# Editing a nanobody against a Gordonia acetyltransferase

The target is a putative colanic acid biosynthesis acetyltransferase from Gordonia.

Target sequence: MDIPSESRFYLRDFRKDGYDKGGSIPKQIAWLAVSGAVLRKWWCPNRFRIAVLRAFGARIGDRTLVRHEVKIHWPWKLTIGSDCWIGEGVWILNLEPVTIGDNTCISQDVLLCTGSHDRRSPRFSYDNAPIHIGDGVWVAARATILRGVRLADRSVVGAATLVTSDVGEGTLRATGAGAAPGGNGLLGQHRPEHSEDTHQ

Starting nanobody, numbered sequentially along the chain: EVQLVESGGGLVQPGGSLRLSCVGSGRTSSIFAMGWYRQAPGQEPEFLARIFRSGHAMYADSVKGRFTISRDLAKSTVYLQMDYLKPEDTAVYYCNALVLSSGTPAWGQGTQVTVSS

The two are predicted to dock like this:
Amino acid sequence: MDIPSESRFYLRDFRKDGYDKGGSIPKQIAWLAVSGAVLRKWWCPNRFRIAVLRAFGARIGDRTLVRHEVKIHWPWKLTIGSDCWIGEGVWILNLEPVTIGDNTCISQDVLLCTGSHDRRSPRFSYDNAPIHIGDGVWVAARATILRGVRLADRSVVGAATLVTSDVGEGTLRATGAGAAPGGNGLLGQHRPEHSEDTHQ
Amino acid sequence: EVQLVESGGGLVQPGGSLRLSCVGSGRTSSIFAMGWYRQAPGQEPEFLARIFRSGHAMYADSVKGRFTISRDLAKSTVYLQMDYLKPEDTAVYYCNALVLSSGTPAWGQGTQVTVSS
Repeated sequence: MDIPSESRFYLRDFRKDGYDKGGSIPKQIAWLAVSGAVLRKWWCPNRFRIAVLRAFGARIGDRTLVRHEVKIHWPWKLTIGSDCWIGEGVWILNLEPVTIGDNTCISQDVLLCTGSHDRRSPRFSYDNAPIHIGDGVWVAARATILRGVRLADRSVVGAATLVTSDVGEGTLRATGAGAAPGGNGLLGQHRPEHSEDTHQ
Repeated sequence: EVQLVESGGGLVQPGGSLRLSCVGSGRTSSIFAMGWYRQAPGQEPEFLARIFRSGHAMYADSVKGRFTISRDLAKSTVYLQMDYLKPEDTAVYYCNALVLSSGTPAWGQGTQVTVSS
């Protein structure tokens, strides 16, 4: 039984203000307007997008590219290092802080979701936690990173992978049997060259 | 659409040096980073080094100070200089490329490195 009578929740009792948004109401309104009207558009130059993000409190390093259609919930809760690529359609749902190191690629349509709810709470309260992504990380297309996850330096997250727990340094996390680095699928079926004749 | 071909593997004595090369072809302008892994029989693949578009390099602790990654952007080539080689470095060495907007890394076929007296 998912919802016992003593721990059931009621959506009508949900309060959207159950976490610290970190900005004044006028700042929140200004951000929502500017983000929707300009920053997400394909015609918005990257230099301008970065400048406005910084003006709203994001910490973004040099030579970092943030593509169009990127959704950032609260820029003042966002830190991105230098030489990063944030791909088209990425959603940074940073109800809690999201930190991204240097030389990290977040590929298209990735979801970084710091938010969740405690379904055992009568008010369906937030159960949020920050996300920390290190240096030299590659998160492949359409992956989902959930609240509280740490992606250590040099880690790789495979396409369409749901990540619910930390990923260690230099480790590959992926969905399915053929996705692991030591598996034939990730190495593209290539065999050691010394005695095998296999090519792509 | 990126293809990778490793070369430079072989037999070397302990304490010796070897330089691996990895040549990329295809849509190489979309490469975000290139790197090296190795895998010994019966073991998990081990990350060794990666070099990014920025020119910055990262190394695994196990090889830091002994291995050096470098690149030639004009040739879409990455090199791994391996010094002070030990028998424990014996493995198949794989090159990989992290490609912008790709769903999976590109991998080479591997090159054998054997360190023995």

All structures and outcomes here are computed predictions, untested by experiment.

## Variant 1

Q: M58K puts a positive charge in CDR2 of the starting design, which has no reliable placement and so no assignable contacts. Is this version a better binder?

A: No, it is predicted to be poorer. Its placement is also uncertain, so contacts cannot explain why.

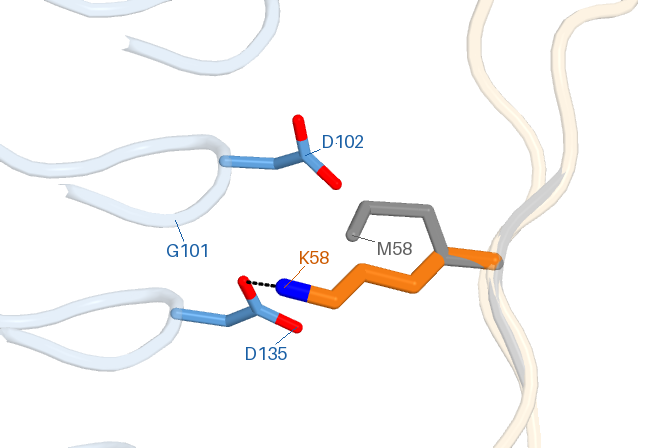
M58K near target G101, D102 and D135, with the old binder laid onto the new pose (old side chain gray, new orange, target blue). Dashes in these pictures mark polar contacts in a single prediction; the description keeps to bonds found in a majority of the models.

## Variant 2

Q: G103S and T104L alter CDR3 residues whose contacts are still unknown. Is the change favorable for binding?

A: Yes, it is predicted to be favorable, and this becomes the running best. The binder now has a defined placement, with S103 grazing target W138, A140 and A159, and L104 grazing target W138 and L187. The added surface may help seat the loop, though neither edit can be credited alone.

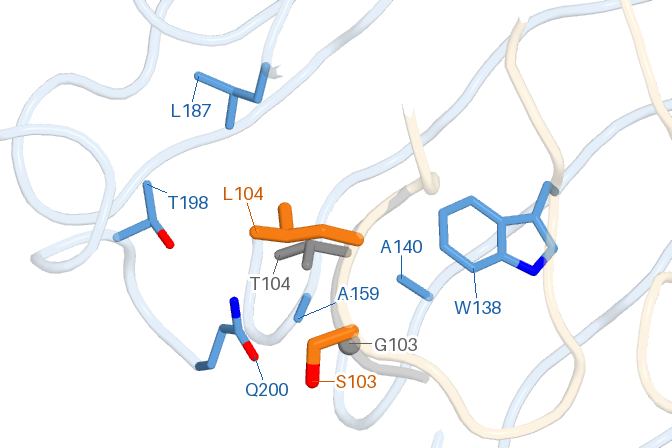
G103S and T104L near target W138, A140, A159 and L187.

## Variant 3

Q: Say we make F32Y in CDR1, plus S103T and P105W in CDR3. F32 lies against target N103, T104 and C105, while P105 rests on target W138, which S103 grazes. Gain, loss, or no real change?

A: A large predicted loss. The placement becomes uncertain, perhaps because the larger side chains crowd the interface.

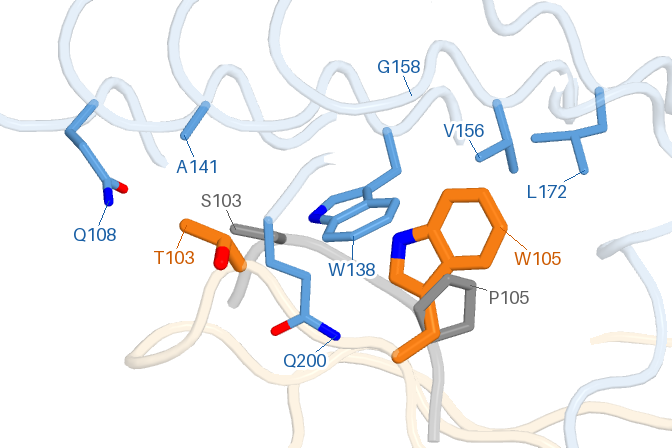
P105W and S103T laid onto the earlier pose, near target Q108, W138 and V156.

## Variant 4

Q: F32D replaces the ring on target N103, T104 and C105. In CDR2, S54H replaces a serine that contacts target D83 and hydrogen-bonds to N103, and M58N a methionine against target D135, D153 and R154. Is this a gain or a loss?

A: The prediction suggests a large loss, with no dependable placement. Aspartate may be poorly tolerated where a ring used to lie, but any of the edits could contribute.

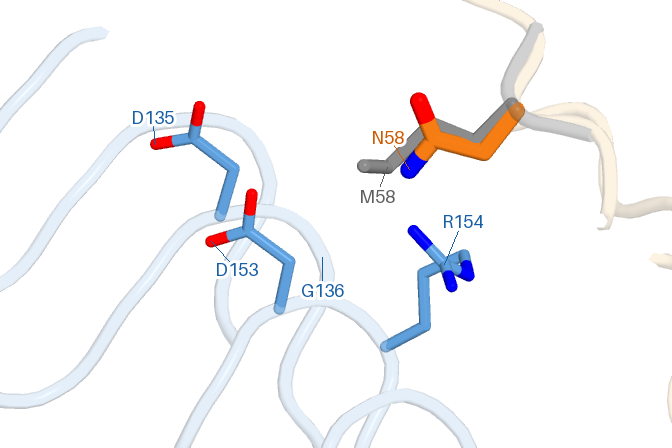
M58N laid onto the earlier pose, near target D135, D153 and R154.

## Variant 5

Q: F32T shrinks the side chain on target N103, T104 and C105, while S103Y and P105L enlarge those beside target W138. Is this version a better binder than the running best?

A: No, it is predicted to be far poorer and cannot be placed reliably. Lost ring contact and crowding in CDR3 are both plausible causes.

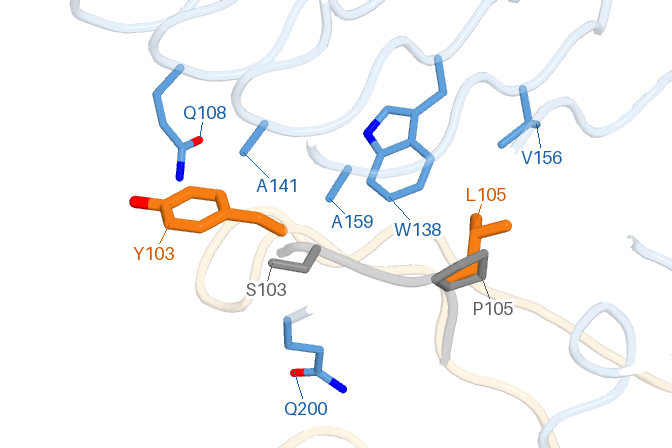
S103Y and P105L laid onto the earlier pose, near target Q108, W138 and A159.

## Variant 6

Q: M58E changes the residue against target D135, D153 and R154, and L104F one that brushes target W138 and L187. Is the change favorable?

A: No, it is predicted to be unfavorable, and the placement becomes uncertain. The target's aspartates might repel glutamate, though lysine also fared worse at 58, so charge may not be the whole story. L104F could matter too.

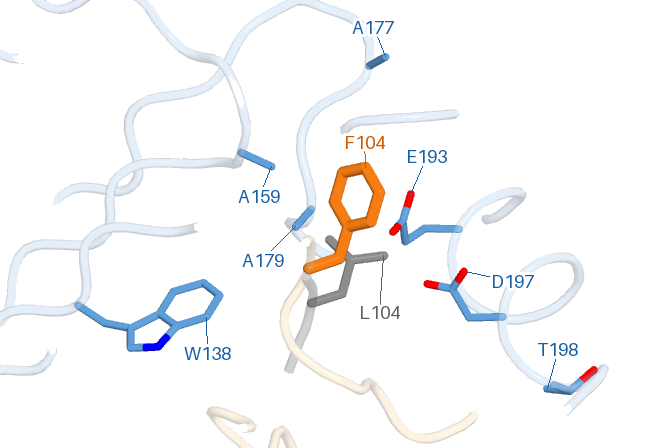
L104F near target W138, A159 and A179.

## Variant 7

Q: Say we make only P105E, replacing the proline resting on target W138. Gain, loss, or no real change?

A: A large predicted loss, leaving no trustworthy pose. This version of the loop may depend on proline's rigidity or nonpolar contact.

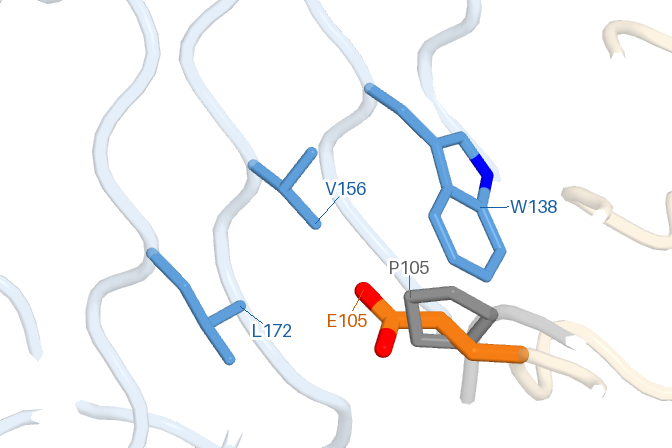
P105E near target W138, V156 and L172.

## Variant 8

Q: F32L replaces the ring on target N103, T104 and C105. F52Y adds a hydroxyl to the CDR2 ring against target N103 and G136. Is this a gain or a loss?

A: It looks like a large loss in the prediction, and the placement is unresolved. The patch around target N103 may prefer flat, nonpolar rings, although the edits are not separated.

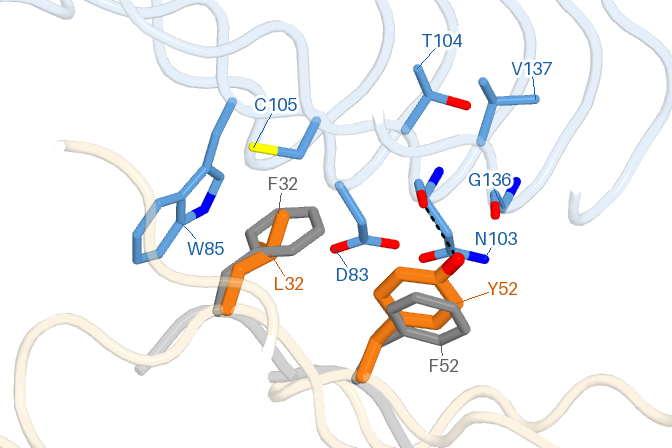
F32L and F52Y near target W85, N103, C105 and G136.

## Variant 9

Q: F32Q puts an amide in place of the ring on target N103, T104 and C105. In CDR3, L100Y changes a residue lying against target W85, and S101T one grazing target Q108. Is this version a better binder?

A: No, it is predicted to be poorer, with no clear placement. Losing F32 is a plausible cause, but it has only been replaced alongside other edits.

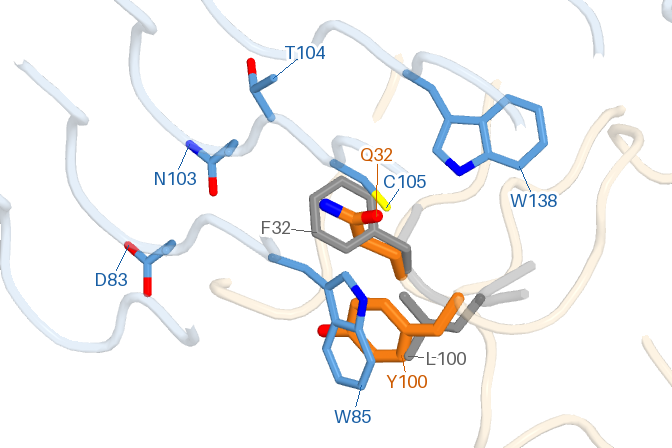
F32Q and L100Y near target W85, N103, C105 and W138.

## Variant 10

Q: L98F makes the CDR3 residue against target W138 aromatic. Is the change favorable?

A: Yes, it is predicted to be strongly favorable, and it joins G103S and T104L in the running best. F98 reaches target V156 as well as W138, probably filling this hydrophobic patch better. The binder shifts, bringing F32 against target W85 and framework Y94 against target P181, while P105 leaves target W138.

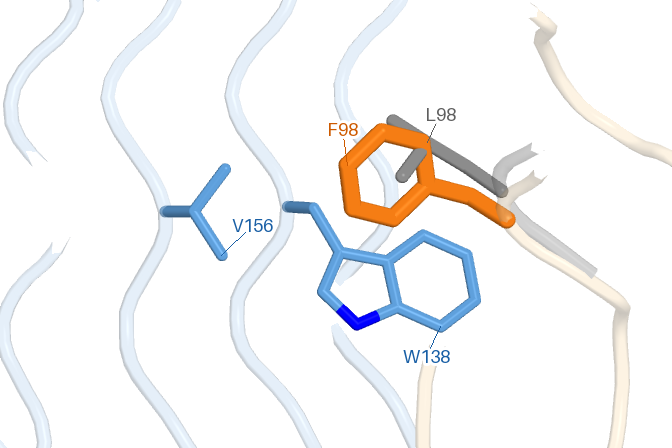
L98F beside target W138 and V156.

## Variant 11

Q: Say we make P105E in this new background, where the proline rests on target A179. Gain, loss, or no real change?

A: A large predicted loss. E105 lies against target W138, the binder shifts, and its CDR2 residue R50 loses a hydrogen bond to the backbone of target G136. A carboxylate pressed against a ring without bonding to it is probably costly.

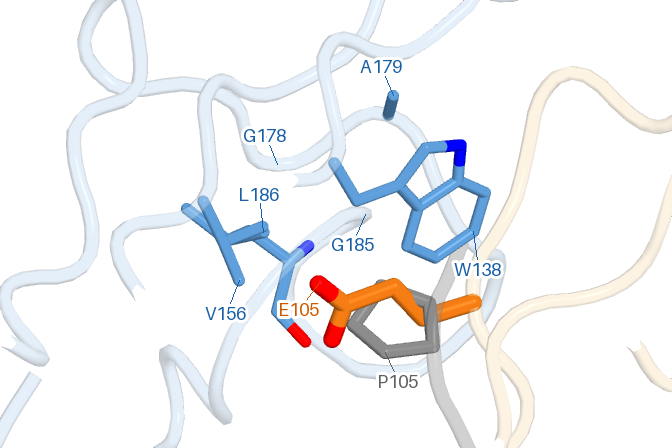
P105E near target W138, V156 and A179.

## Variant 12

Q: F98L and L100I alter the residues against target W138 and V156, and against target W85, respectively. S103G removes a side chain brushing target Q108, A140, A141 and A159. Is this a gain or a loss?

A: Seemingly neither: the prediction is a wash, and the running best stays. In a shifted pose, L98 and I100 keep those partners, and G103 forms a backbone-to-backbone hydrogen bond with target A159. S101 hydrogen-bonds to target Q108, P105 returns to target W138, and framework W107 meets target L172. These additions may offset losing the ring.

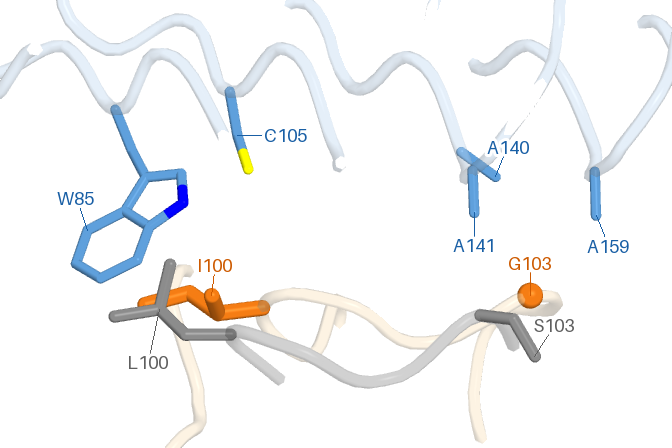
S103G and L100I near target W85, A141 and A159.

## Variant 13

Q: M58W enlarges the residue against target D135, D153 and R154, and L104Q makes the one against target G178 polar. Is this version a better binder?

A: No, it is predicted to be far poorer. W58 meets target D135, G136 and R154, while Q104 has no lasting contact. The binder shifts, framework F47 leaves target R154 and G170, and R50 loses its bond to target G136. Tryptophan's bulk may displace these neighbors.

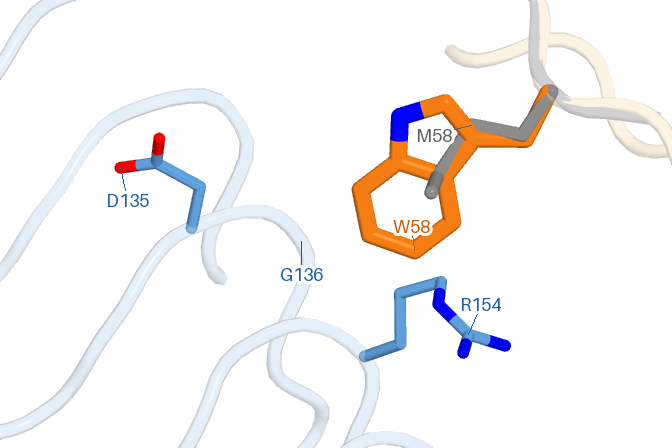
M58W near target D135, G136 and R154, with the old binder laid onto the new pose.

## Variant 14

Q: A57I alters a CDR2 residue with no consistent target contact. S103G removes the side chain brushing target Q108, A140, A141 and A159, and P105E replaces the proline on target A179. Is the change favorable?

A: Yes, it is predicted to be favorable, and all three edits enter the running best. I57 still lacks a consistent contact, G103 bonds backbone to backbone with target A141, and E105 hydrogen-bonds to target W138. As the pose shifts, H56 meets target N103, W107 meets target L172, and L100 gains a backbone hydrogen bond to target Q108, while M58 leaves target D153. P105E alone fared badly twice, so glycine's flexibility may be what lets glutamate find a bonding geometry, though A57I could contribute.

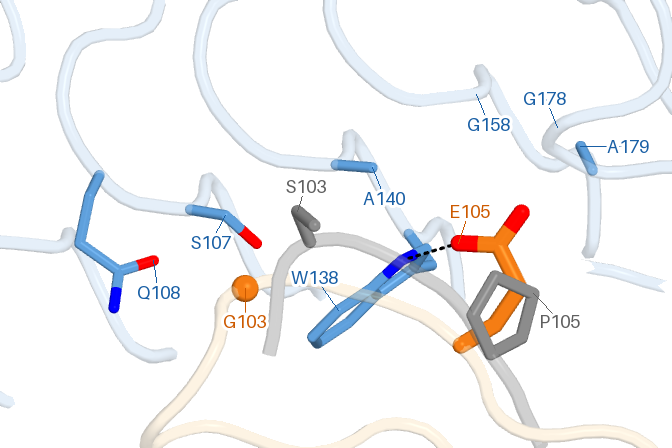
P105E and S103G near target Q108, W138 and A179.

## Variant 15

Q: Say we make F52L, S54D and G103Q. F52 lies against target N103 and G136, S54 contacts target D83 and bonds to N103, and G103 bonds to target A141. Gain, loss, or no real change?

A: A large predicted loss, with no reliable placement. Possible causes are the missing ring, repulsion between D54 and target D83, and a side chain where the loop had glycine.

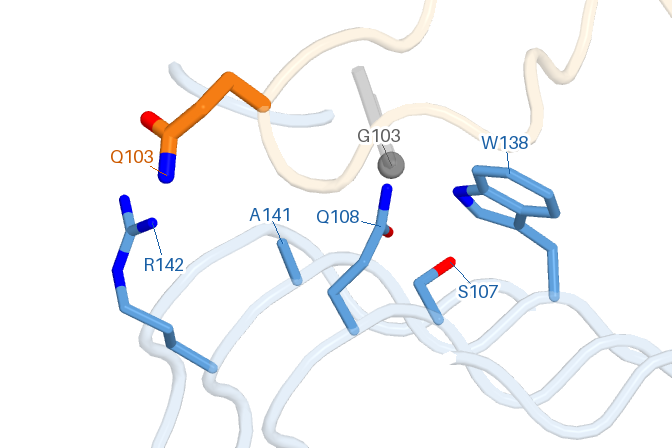
G103Q laid onto the earlier pose, near target Q108, W138 and A141.

## Variant 16

Q: M34T changes a CDR1 residue without a regular target partner, and H56T a CDR2 residue against target N103. Is this a gain or a loss?

A: Seemingly neither, as predicted binding is about the same and the running best stays. T34 also lacks a partner, while T56 keeps the contact with target N103 and adds a hydrogen bond. That bond may merely replace one to water.

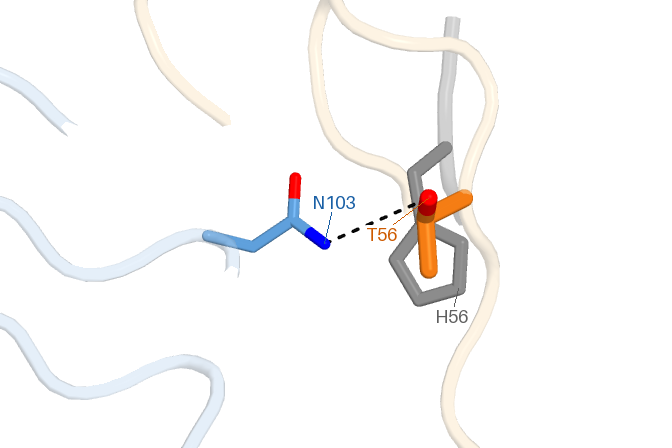
H56T beside target N103.

## Variant 17

Q: V99P, S102D and G103K all alter CDR3. V99 grazes target W138, S102 grazes target Q108 and A141, and G103 bonds to the backbone of target A141. Is this version a better binder?

A: No, it is predicted to be far poorer. P99 rests on target W138 with a backbone hydrogen bond, E105 leans on that ring, K103 skims it, and D102 meets target Q108. However, the shifted loop loses the bond to target A141 and the backbone bonds from L100 and S101 to target Q108, which probably outweighs the new contacts.

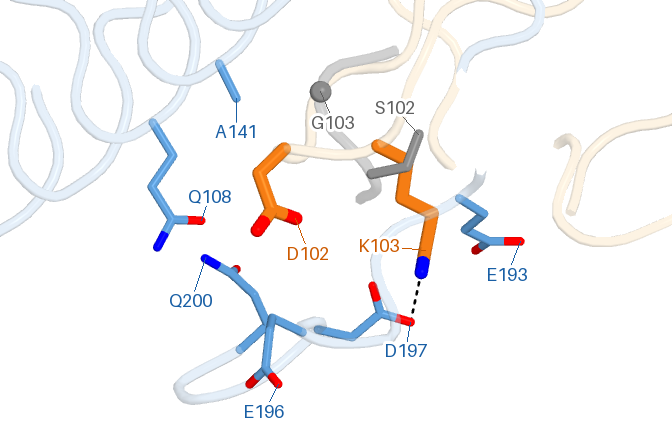
G103K and S102D near target Q108 and A141, with the old binder laid onto the new pose.

## What the predictions favor

The overall best is variant 14, carrying A57I, L98F, T104L and P105E, with 103 back to its original glycine. It is predicted to bind far better than the start, through a confidently modelled interface.

Final sequence: EVQLVESGGGLVQPGGSLRLSCVGSGRTSSIFAMGWYRQAPGQEPEFLARIFRSGHIMYADSVKGRFTISRDLAKSTVYLQMDYLKPEDTAVYYCNAFVLSSGLEAWGQGTQVTVSS

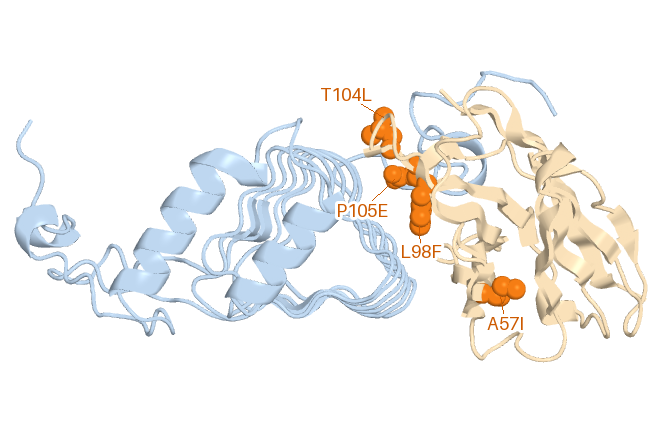
The whole final complex, with the target pale blue, the binder pale orange and side chains that differ from the start as orange spheres.

The predictions favor hydrophobic cover for the target's tryptophans. Binder F98 on target W138 and V156 is the clearest single gain, although leucine keeps pace when accompanied by I100 and G103. Binder L100 and F32 cover target W85, and F32, F52, S54 and H56 surround target N103. Keeping phenylalanine at 32 and 52 and serine at 54 looks safest, on evidence from combined edits.

Methionine is favored at binder 58, against target D135 and R154, where R50 bonds to the target backbone. Framework Y37, P45 and W107 cover target L172, and F47 meets target R154 and G170. In CDR3, the predictions favor backbone hydrogen bonds to target Q108 and A141, with a small residue at 103. Glutamate at 105 is favored only alongside G103 and I57, where it bonds to target W138.

The predictions argue against bulky residues at 103, replacing M58 or the rings at 32 and 52, making P105E alone, and adding contacts at the cost of existing backbone hydrogen bonds.